# Fitting a minibinder to a phage protein

A phenylalanine sits on a helix of this target, a phage protein from the Terrabacteria group, offering a binder its aromatic ring. Nearby lie greasy strand residues and loops carrying both charges.

The target sequence: MRYDTEVTFVIEKDGFYDPELGEHVEPTLVETVKLANVTDLGTDRSKTLFGDIKQGAKVIRLLRPYTKEWDYVLIFNKLRRKTEKFEIITERNLRLKNTFIVQEVAFGG

The starting binder, 74 residues long: MSLRERVRDLVRRADRTMEALKEVEEEEDIYAGIAVLENYKKEYRRNLGGYRGMRREIRRLFRRIDRVTERLLQ

Here is the predicted structure of the unmutated complex.
Amino acid sequence: MRYDTEVTFVIEKDGFYDPELGEHVEPTLVETVKLANVTDLGTDRSKTLFGDIKQGAKVIRLLRPYTKEWDYVLIFNKLRRKTEKFEIITERNLRLKNTFIVQEVAFGG
Amino acid sequence: MSLRERVRDLVRRADRTMEALKEVEEEEDIYAGIAVLENYKKEYRRNLGGYRGMRREIRRLFRRIDRVTERLLQ
């Protein structure tokens, strides 16, 4: 298993007014890059067994747990030559926090 | 297809998926089945929540999905 794919975990922090500063704090993105093993979700057998597997789902595997909160991840797709955005499908079932099942979503959408 | 028919179809698909997961041993297939079940939950919430019938059955289904998923990941 190779951990050679960069995955960027992103938290979006909304802007707000800080009454102690007397200033508006701008929205920010907090990004954390990790090396991961990333594979497509399922096999040809899975598609036959379940029938309803959506395209664009991935399994992300890390060497060590990533326990910080995040809103989405970004992964560069070498075949499409594009950065793709993913959201988690289920977090409850992978509480070890080293494996994530994610689904591609639209940018800005 | 009516909302009622769509909800009944979703329940049947979820039940079939959980039944098929009883025969699965490989990690990739387990993860795939779990993702399908979680996506049924999302499909209901996003598209079918306007249908007022079968709410108890859906709550029971979601609890069963969660139990099956927890067991498969132990």

The binder's first helix rests on that ring, target Phe50, its second runs across the site, and its third reaches the loop around target Leu94. Each mutant is made from the running best and compared with it. Nothing here is measured: the structures are predictions, and every statement about binding is inferred from them.

## 1. What does T17V do in helix 1?

Result: predicted affinity holds steady. Binder Thr17 packs against target Phe50, and the similarly shaped valine does too, so the hydroxyl seems dispensable.

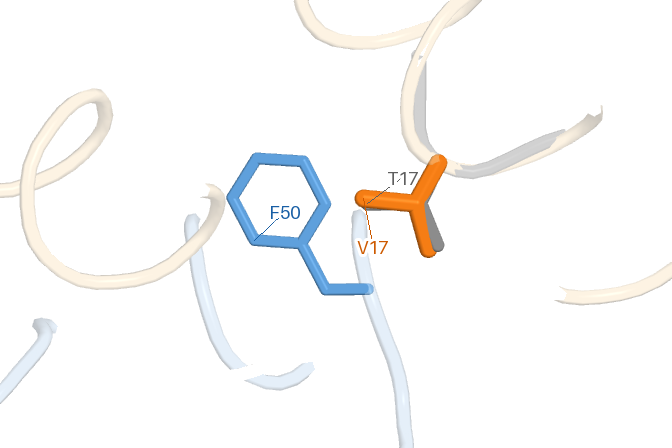
T17V beside target Phe50, with the old side chain gray, the new one orange and target residues blue. Each close-up shows one of several predicted models, with close polar atoms joined by dashes; only those that persist from model to model count as bonds in the text.

## 2. How does D66N fare in helix 3?

Result: no predicted change. Neutral asparagine gives up binder Asp66's salt bridge to target Arg92, while binder Lys41 gains one to target Glu91. The two may offset each other.

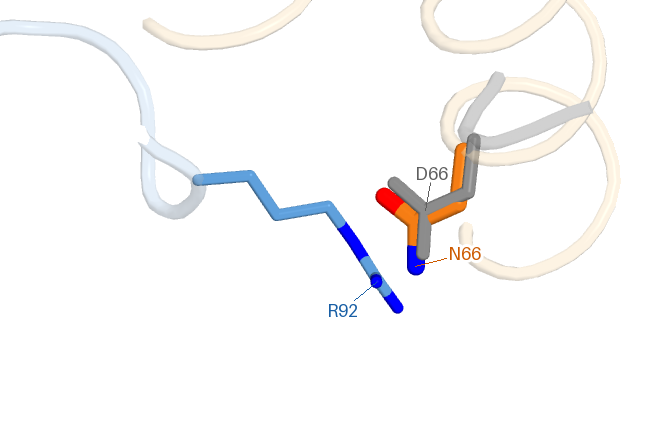
D66N with target Arg92.

## 3. What follows from Y31R in helix 2?

Result: a large predicted loss. Binder Tyr31 lies on target Val59, Thr99 and Ile101, and with arginine the model cannot place the binder reliably. This mostly nonpolar strand surface probably suits a ring far better than a charge.

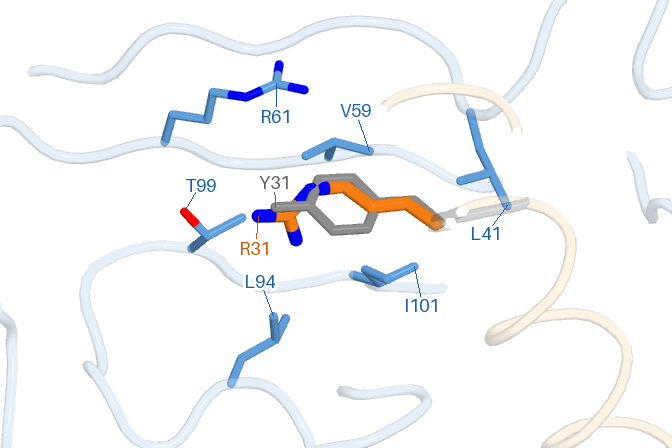
Y31R, overlaid on the earlier pose, with target Val59, Thr99 and Ile101.

## 4. What about A20D in helix 1?

Result: predicted affinity decreases. Binder Ala20 touches target Phe50, whereas aspartate meets target Leu49 instead. Neither greasy neighbor can satisfy a carboxylate, which likely explains the cost.

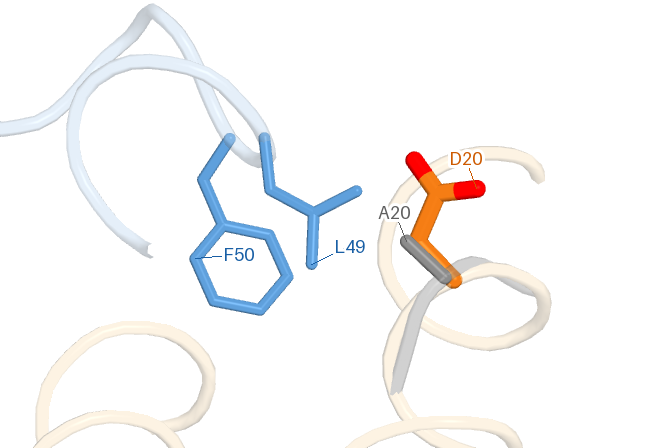
A20D beside target Leu49 and Phe50.

## 5. How does E28N play out in helix 2?

Result: a predicted gain. Binder Glu28 only grazes the target, but the shorter asparagine hydrogen-bonds to target Arg61. Binder Glu27 also gains a salt bridge to target Arg95, while binder Asp29 loses hydrogen bonds to target Thr43 and Ser46, so the new amide's bond may be only part of the reason. This mutant becomes the running best.

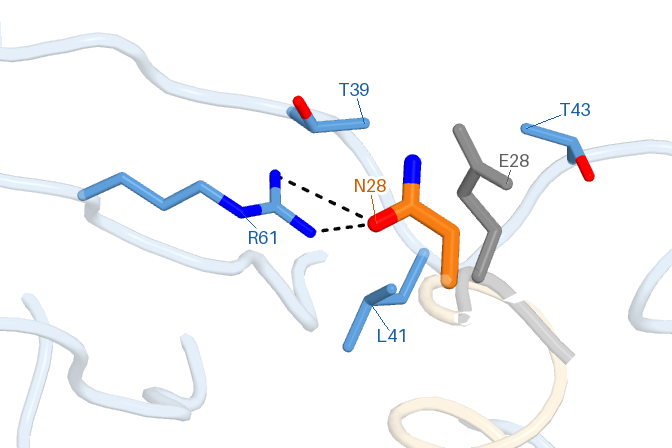
E28N with target Thr39, Leu41, Thr43 and Arg61.

## 6. What does E26K do in a binder loop?

Result: predicted affinity stays about level. Binder Glu26 has no consistent partner. Lysine brings a like charge near target Arg45, perhaps balanced by binder Asn28's new contacts with target Thr39 and Leu41.

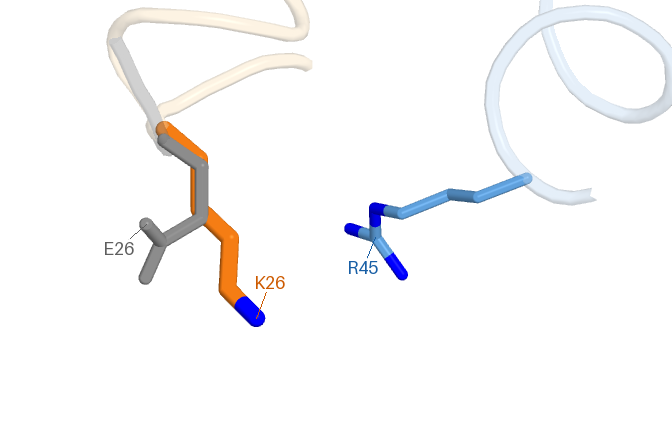
E26K near target Arg45.

## 7. What comes of I34T in helix 2?

Result: a predicted loss. Binder Ile34 packs against target Ile101, which the smaller, more polar threonine hardly reaches. Binder Asn28 also loses its bond to target Arg61, suggesting that Ile34 helps seat the helix.

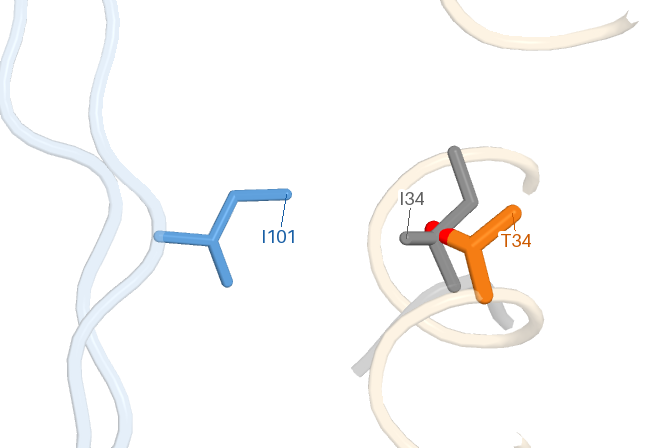
I34T beside target Ile101.

## 8. How does A32N fare in helix 2?

Result: predicted affinity decreases sharply. Binder Ala32 sits against target Phe50, while asparagine contacts target Leu41 and Ser46 instead. The space probably cannot hold the larger side chain comfortably.

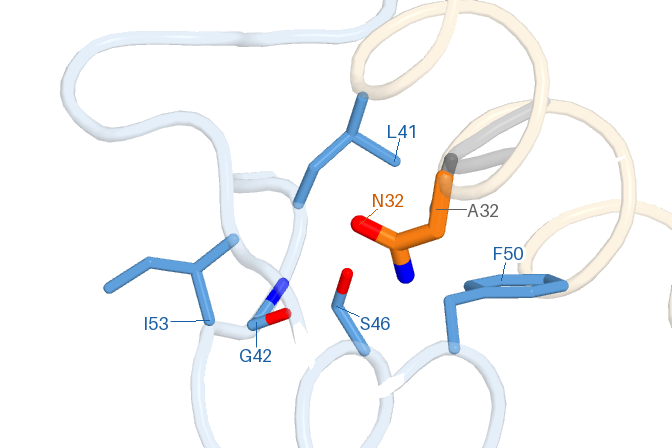
A32N among target Leu41, Ser46, Phe50 and Ile53.

## 9. What happens with D29L in helix 2?

Result: predicted affinity increases. Binder Asp29 forms a salt bridge with target Arg45 and touches target Leu49. Leucine forfeits the bridge but packs against both, plus target Ser46. An uncharged side chain apparently suits this spot, where arginine's carbon stem offers a packing surface. The change joins E28N in the running best.

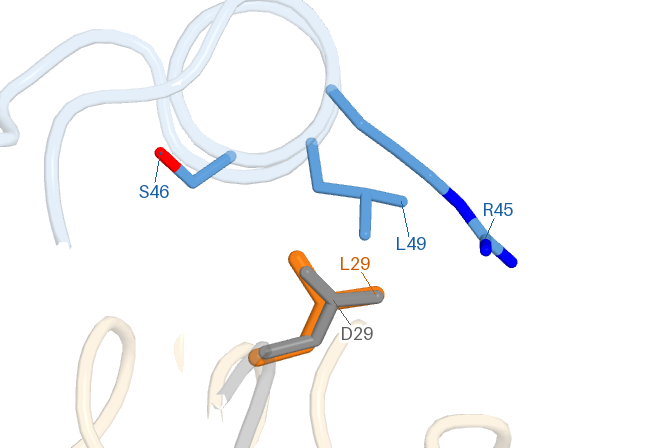
D29L with target Arg45, Ser46 and Leu49.

## 10. What does K42R do in helix 2?

Result: the prediction is essentially unchanged. Binder Lys42 brushes target Ile88 and Ile89, and arginine adds a hydrogen bond to the Ile88 backbone. That bond may do little more than replace one to water.

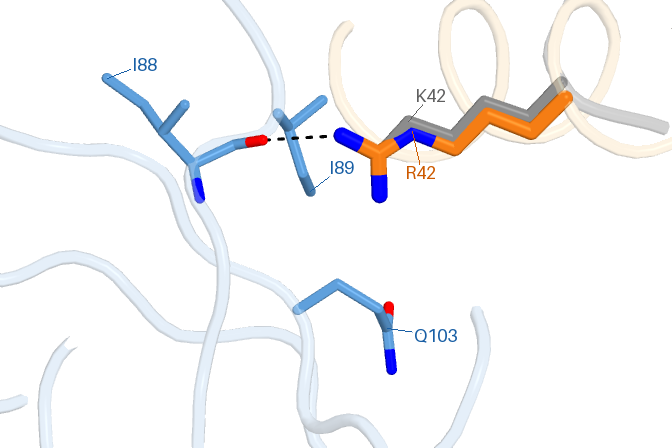
K42R with target Ile88, Ile89 and Gln103.

## 11. What about A32V in helix 2?

Result: a large predicted loss. Valine keeps binder Ala32's contact with target Phe50 and adds target Leu41, Ser46 and Ile53. However, binder Arg13, Val36 and Tyr40 all lose interactions with target Asp52. The extra bulk seems to wedge the partners apart, even though it is nonpolar.

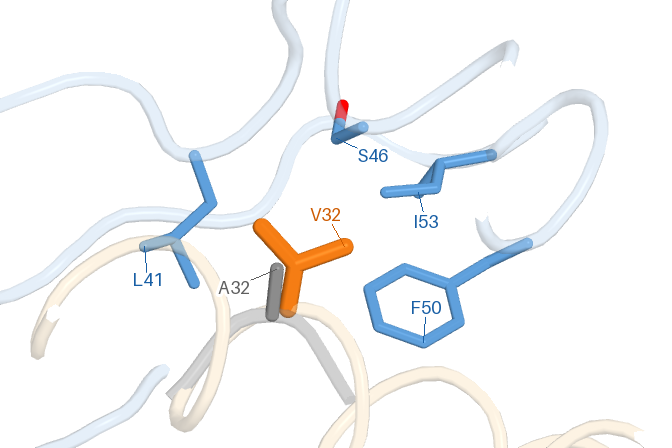
A32V among target Leu41, Ser46, Phe50 and Ile53.

## 12. How does A35G play out in helix 2?

Result: predicted affinity decreases steeply, and no dependable binding mode emerges. Binder Ala35 only skims target Ile53, Ile89 and Ile101, so contacts alone don't explain this. Glycine may destabilize the helix or leave a gap.

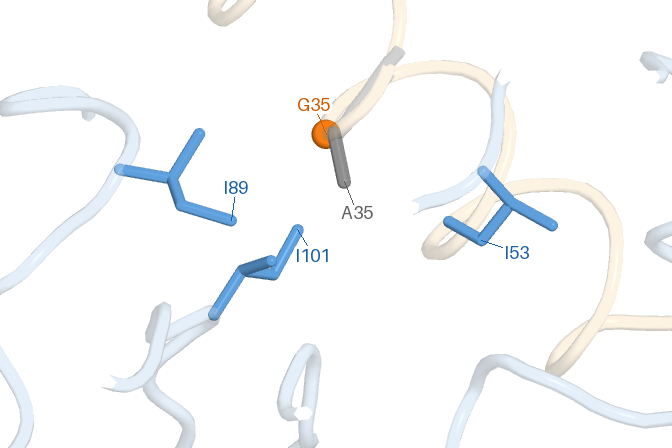
A35G, overlaid on the earlier pose, with target Ile53, Ile89 and Ile101.

## 13. What follows from E38L in helix 2?

Result: neither a predicted gain nor a loss. Leucine packs on target Ile89 and Thr90, just as binder Glu38 does. Binder Lys41 and Arg45 gain salt bridges to target Glu91, but binder Asp66 ends up near that same acid, and binder Glu27 loses target Arg95. These shifts may cancel.

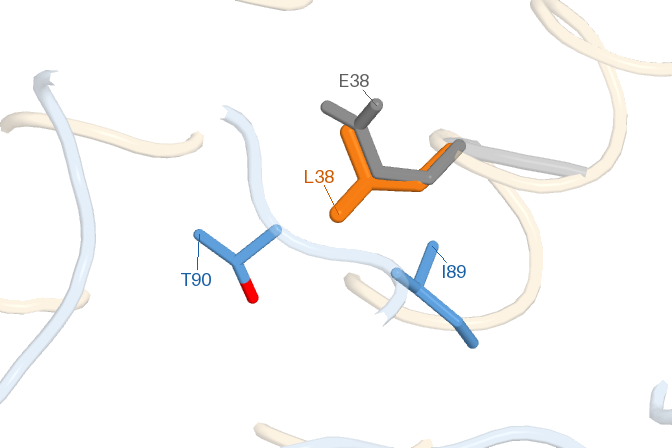
E38L beside target Ile89 and Thr90.

## 14. What do A35E, K42Q and E70Q do together?

Result: a large predicted loss, with the binder's placement uncertain. All three original residues touch the target only lightly. A glutamate at binder position 35, facing target isoleucines, is a plausible culprit, but no change is isolated.

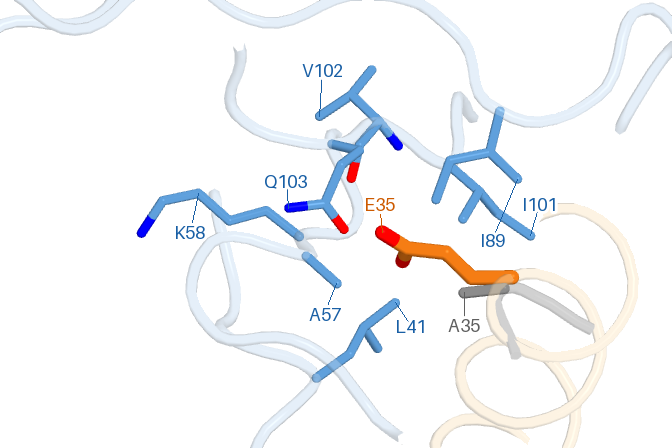
A35E, overlaid on the earlier pose, with target Leu41, Ala57, Ile89 and Ile101.

## 15. How do T17I, L21I and D66K fare?

Result: predicted affinity decreases greatly, and the model finds no convincing complex. Binder Thr17 and Leu21 pack on target Phe50, and binder Asp66 pairs with target Arg92. The isoleucines might fit the ring poorly, or lysine might repel the arginine; this mutant cannot tell us which.

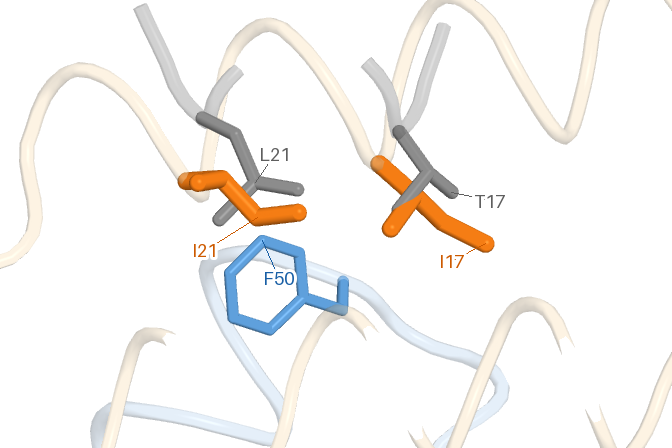
T17I and L21I, overlaid on the earlier pose, with target Phe50.

## 16. What comes of V36E, E38R and L73E?

Result: a heavy predicted loss, leaving no trustworthy pose. Binder Val36 packs on target Asp52 and Ile53, Glu38 on target Ile89 and Thr90, and Leu73 on target Leu94. Charging two greasy contacts, one beside an acid, is probably costly, though the individual effects are unknown.

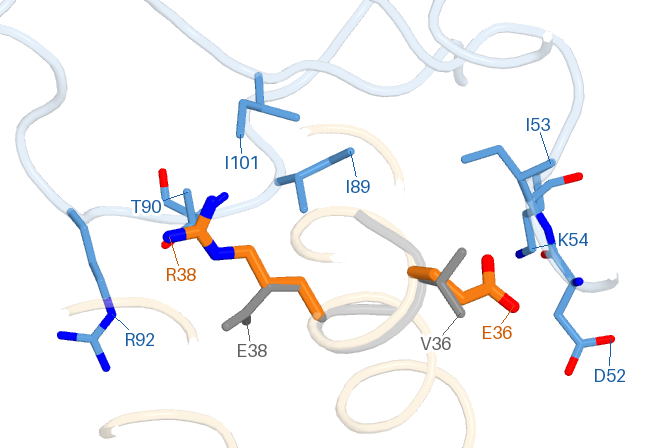
V36E and E38R, overlaid on the earlier pose, with target Asp52, Ile53, Ile89 and Thr90.

## 17. What happens with E27Q, E38D and Y40R?

Result: predicted affinity decreases sharply, and the docking is unresolved. The changes remove binder Glu27's charge, which pairs with target Arg61 and Arg95, shorten binder Glu38, and replace binder Tyr40, which packs and hydrogen-bonds with target Asp52. Any of them could contribute.

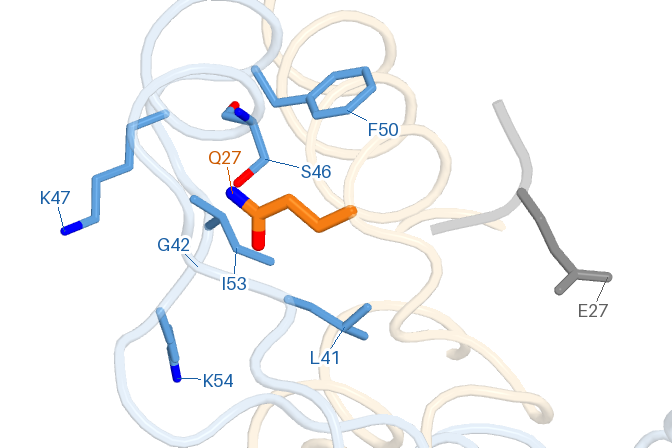
E27Q, overlaid on the earlier pose, with target Leu41, Ser46 and Phe50.

## 18. What do E27D, L29Q and E38F do together?

Result: a predicted gain. Binder Asp27 loses glutamate's salt bridges and only grazes target Arg61. Binder Gln29 keeps leucine's packing on target Arg45 and Leu49, though not Ser46. Binder Phe38 extends beyond target Ile89 and Thr90 to Glu91 and Leu94.

The salt bridges to target Glu91 seen with E38L reappear, but they brought no net benefit there. The ring's wider coverage is an appealing explanation, although no mutant tests it alone. All three changes enter the running best.

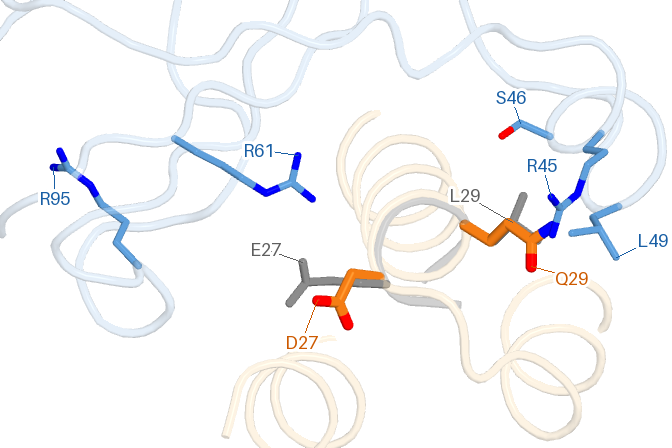
L29Q and E27D with target Arg45, Ser46, Leu49, Arg61 and Arg95.

## 19. How does A32Q fare in helix 2?

Result: a large predicted loss. Replacing binder Ala32, which rests on target Phe50, leaves no reliable pose. As with asparagine and valine, crowding is the likely cause.

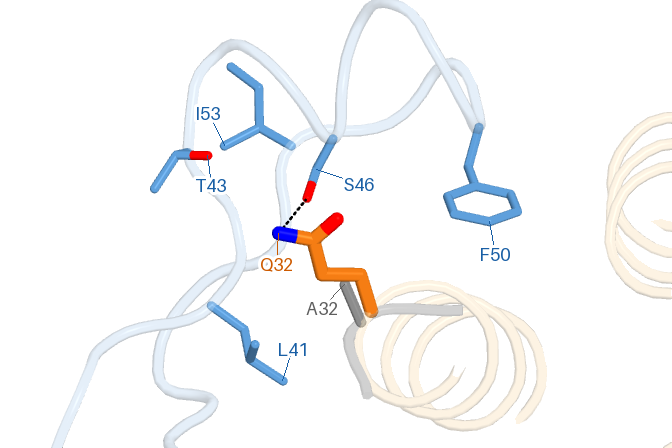
A32Q, overlaid on the earlier pose, with target Leu41, Ser46, Phe50 and Ile53.

## What this target wants

The best design overall is mutant 18: MSLRERVRDLVRRADRTMEALKEVEEDNQIYAGIAVLFNYKKEYRRNLGGYRGMRREIRRLFRRIDRVTERLLQ

It differs from the start by E27D, E28N, D29Q and E38F. Its predicted affinity is far higher, and its interface is modelled with confidence.

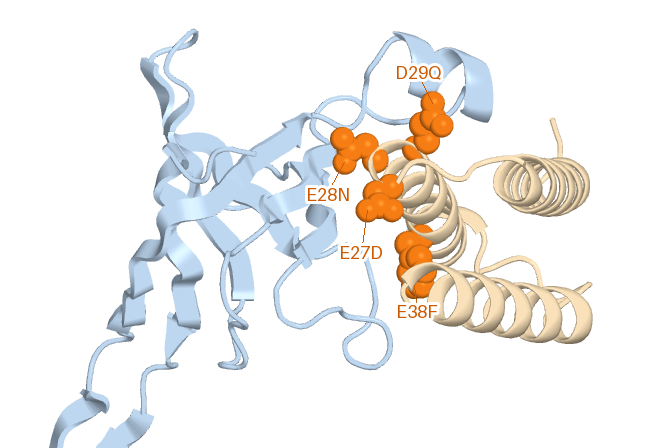
The final complex, with the target pale blue, the binder pale orange and side chains that differ from the start as orange spheres.

The predictions favor a closely seated second helix, with alanine at binder positions 32 and 35, an aromatic ring at 31 and a substantial nonpolar side chain at 34, the last two covering target Ile101. Around target Phe50, they favor keeping binder Ala20 and Leu21, with threonine or valine at 17.

Toward the edges, they favor asparagine at binder position 28 for target Arg61, and uncharged leucine or glutamine at 29. Phenylalanine at 38 belongs to the best combination. Binder Arg13, Val36 and Tyr40 hold target Asp52 and look worth keeping, although none is changed alone.

The predictions argue against extra bulk at binder position 32, glycine at 35, and charges facing the target's greasy patches, as at 20 and 31. Peripheral salt bridges appear negotiable, while a snug nonpolar fit at the center seems to matter most.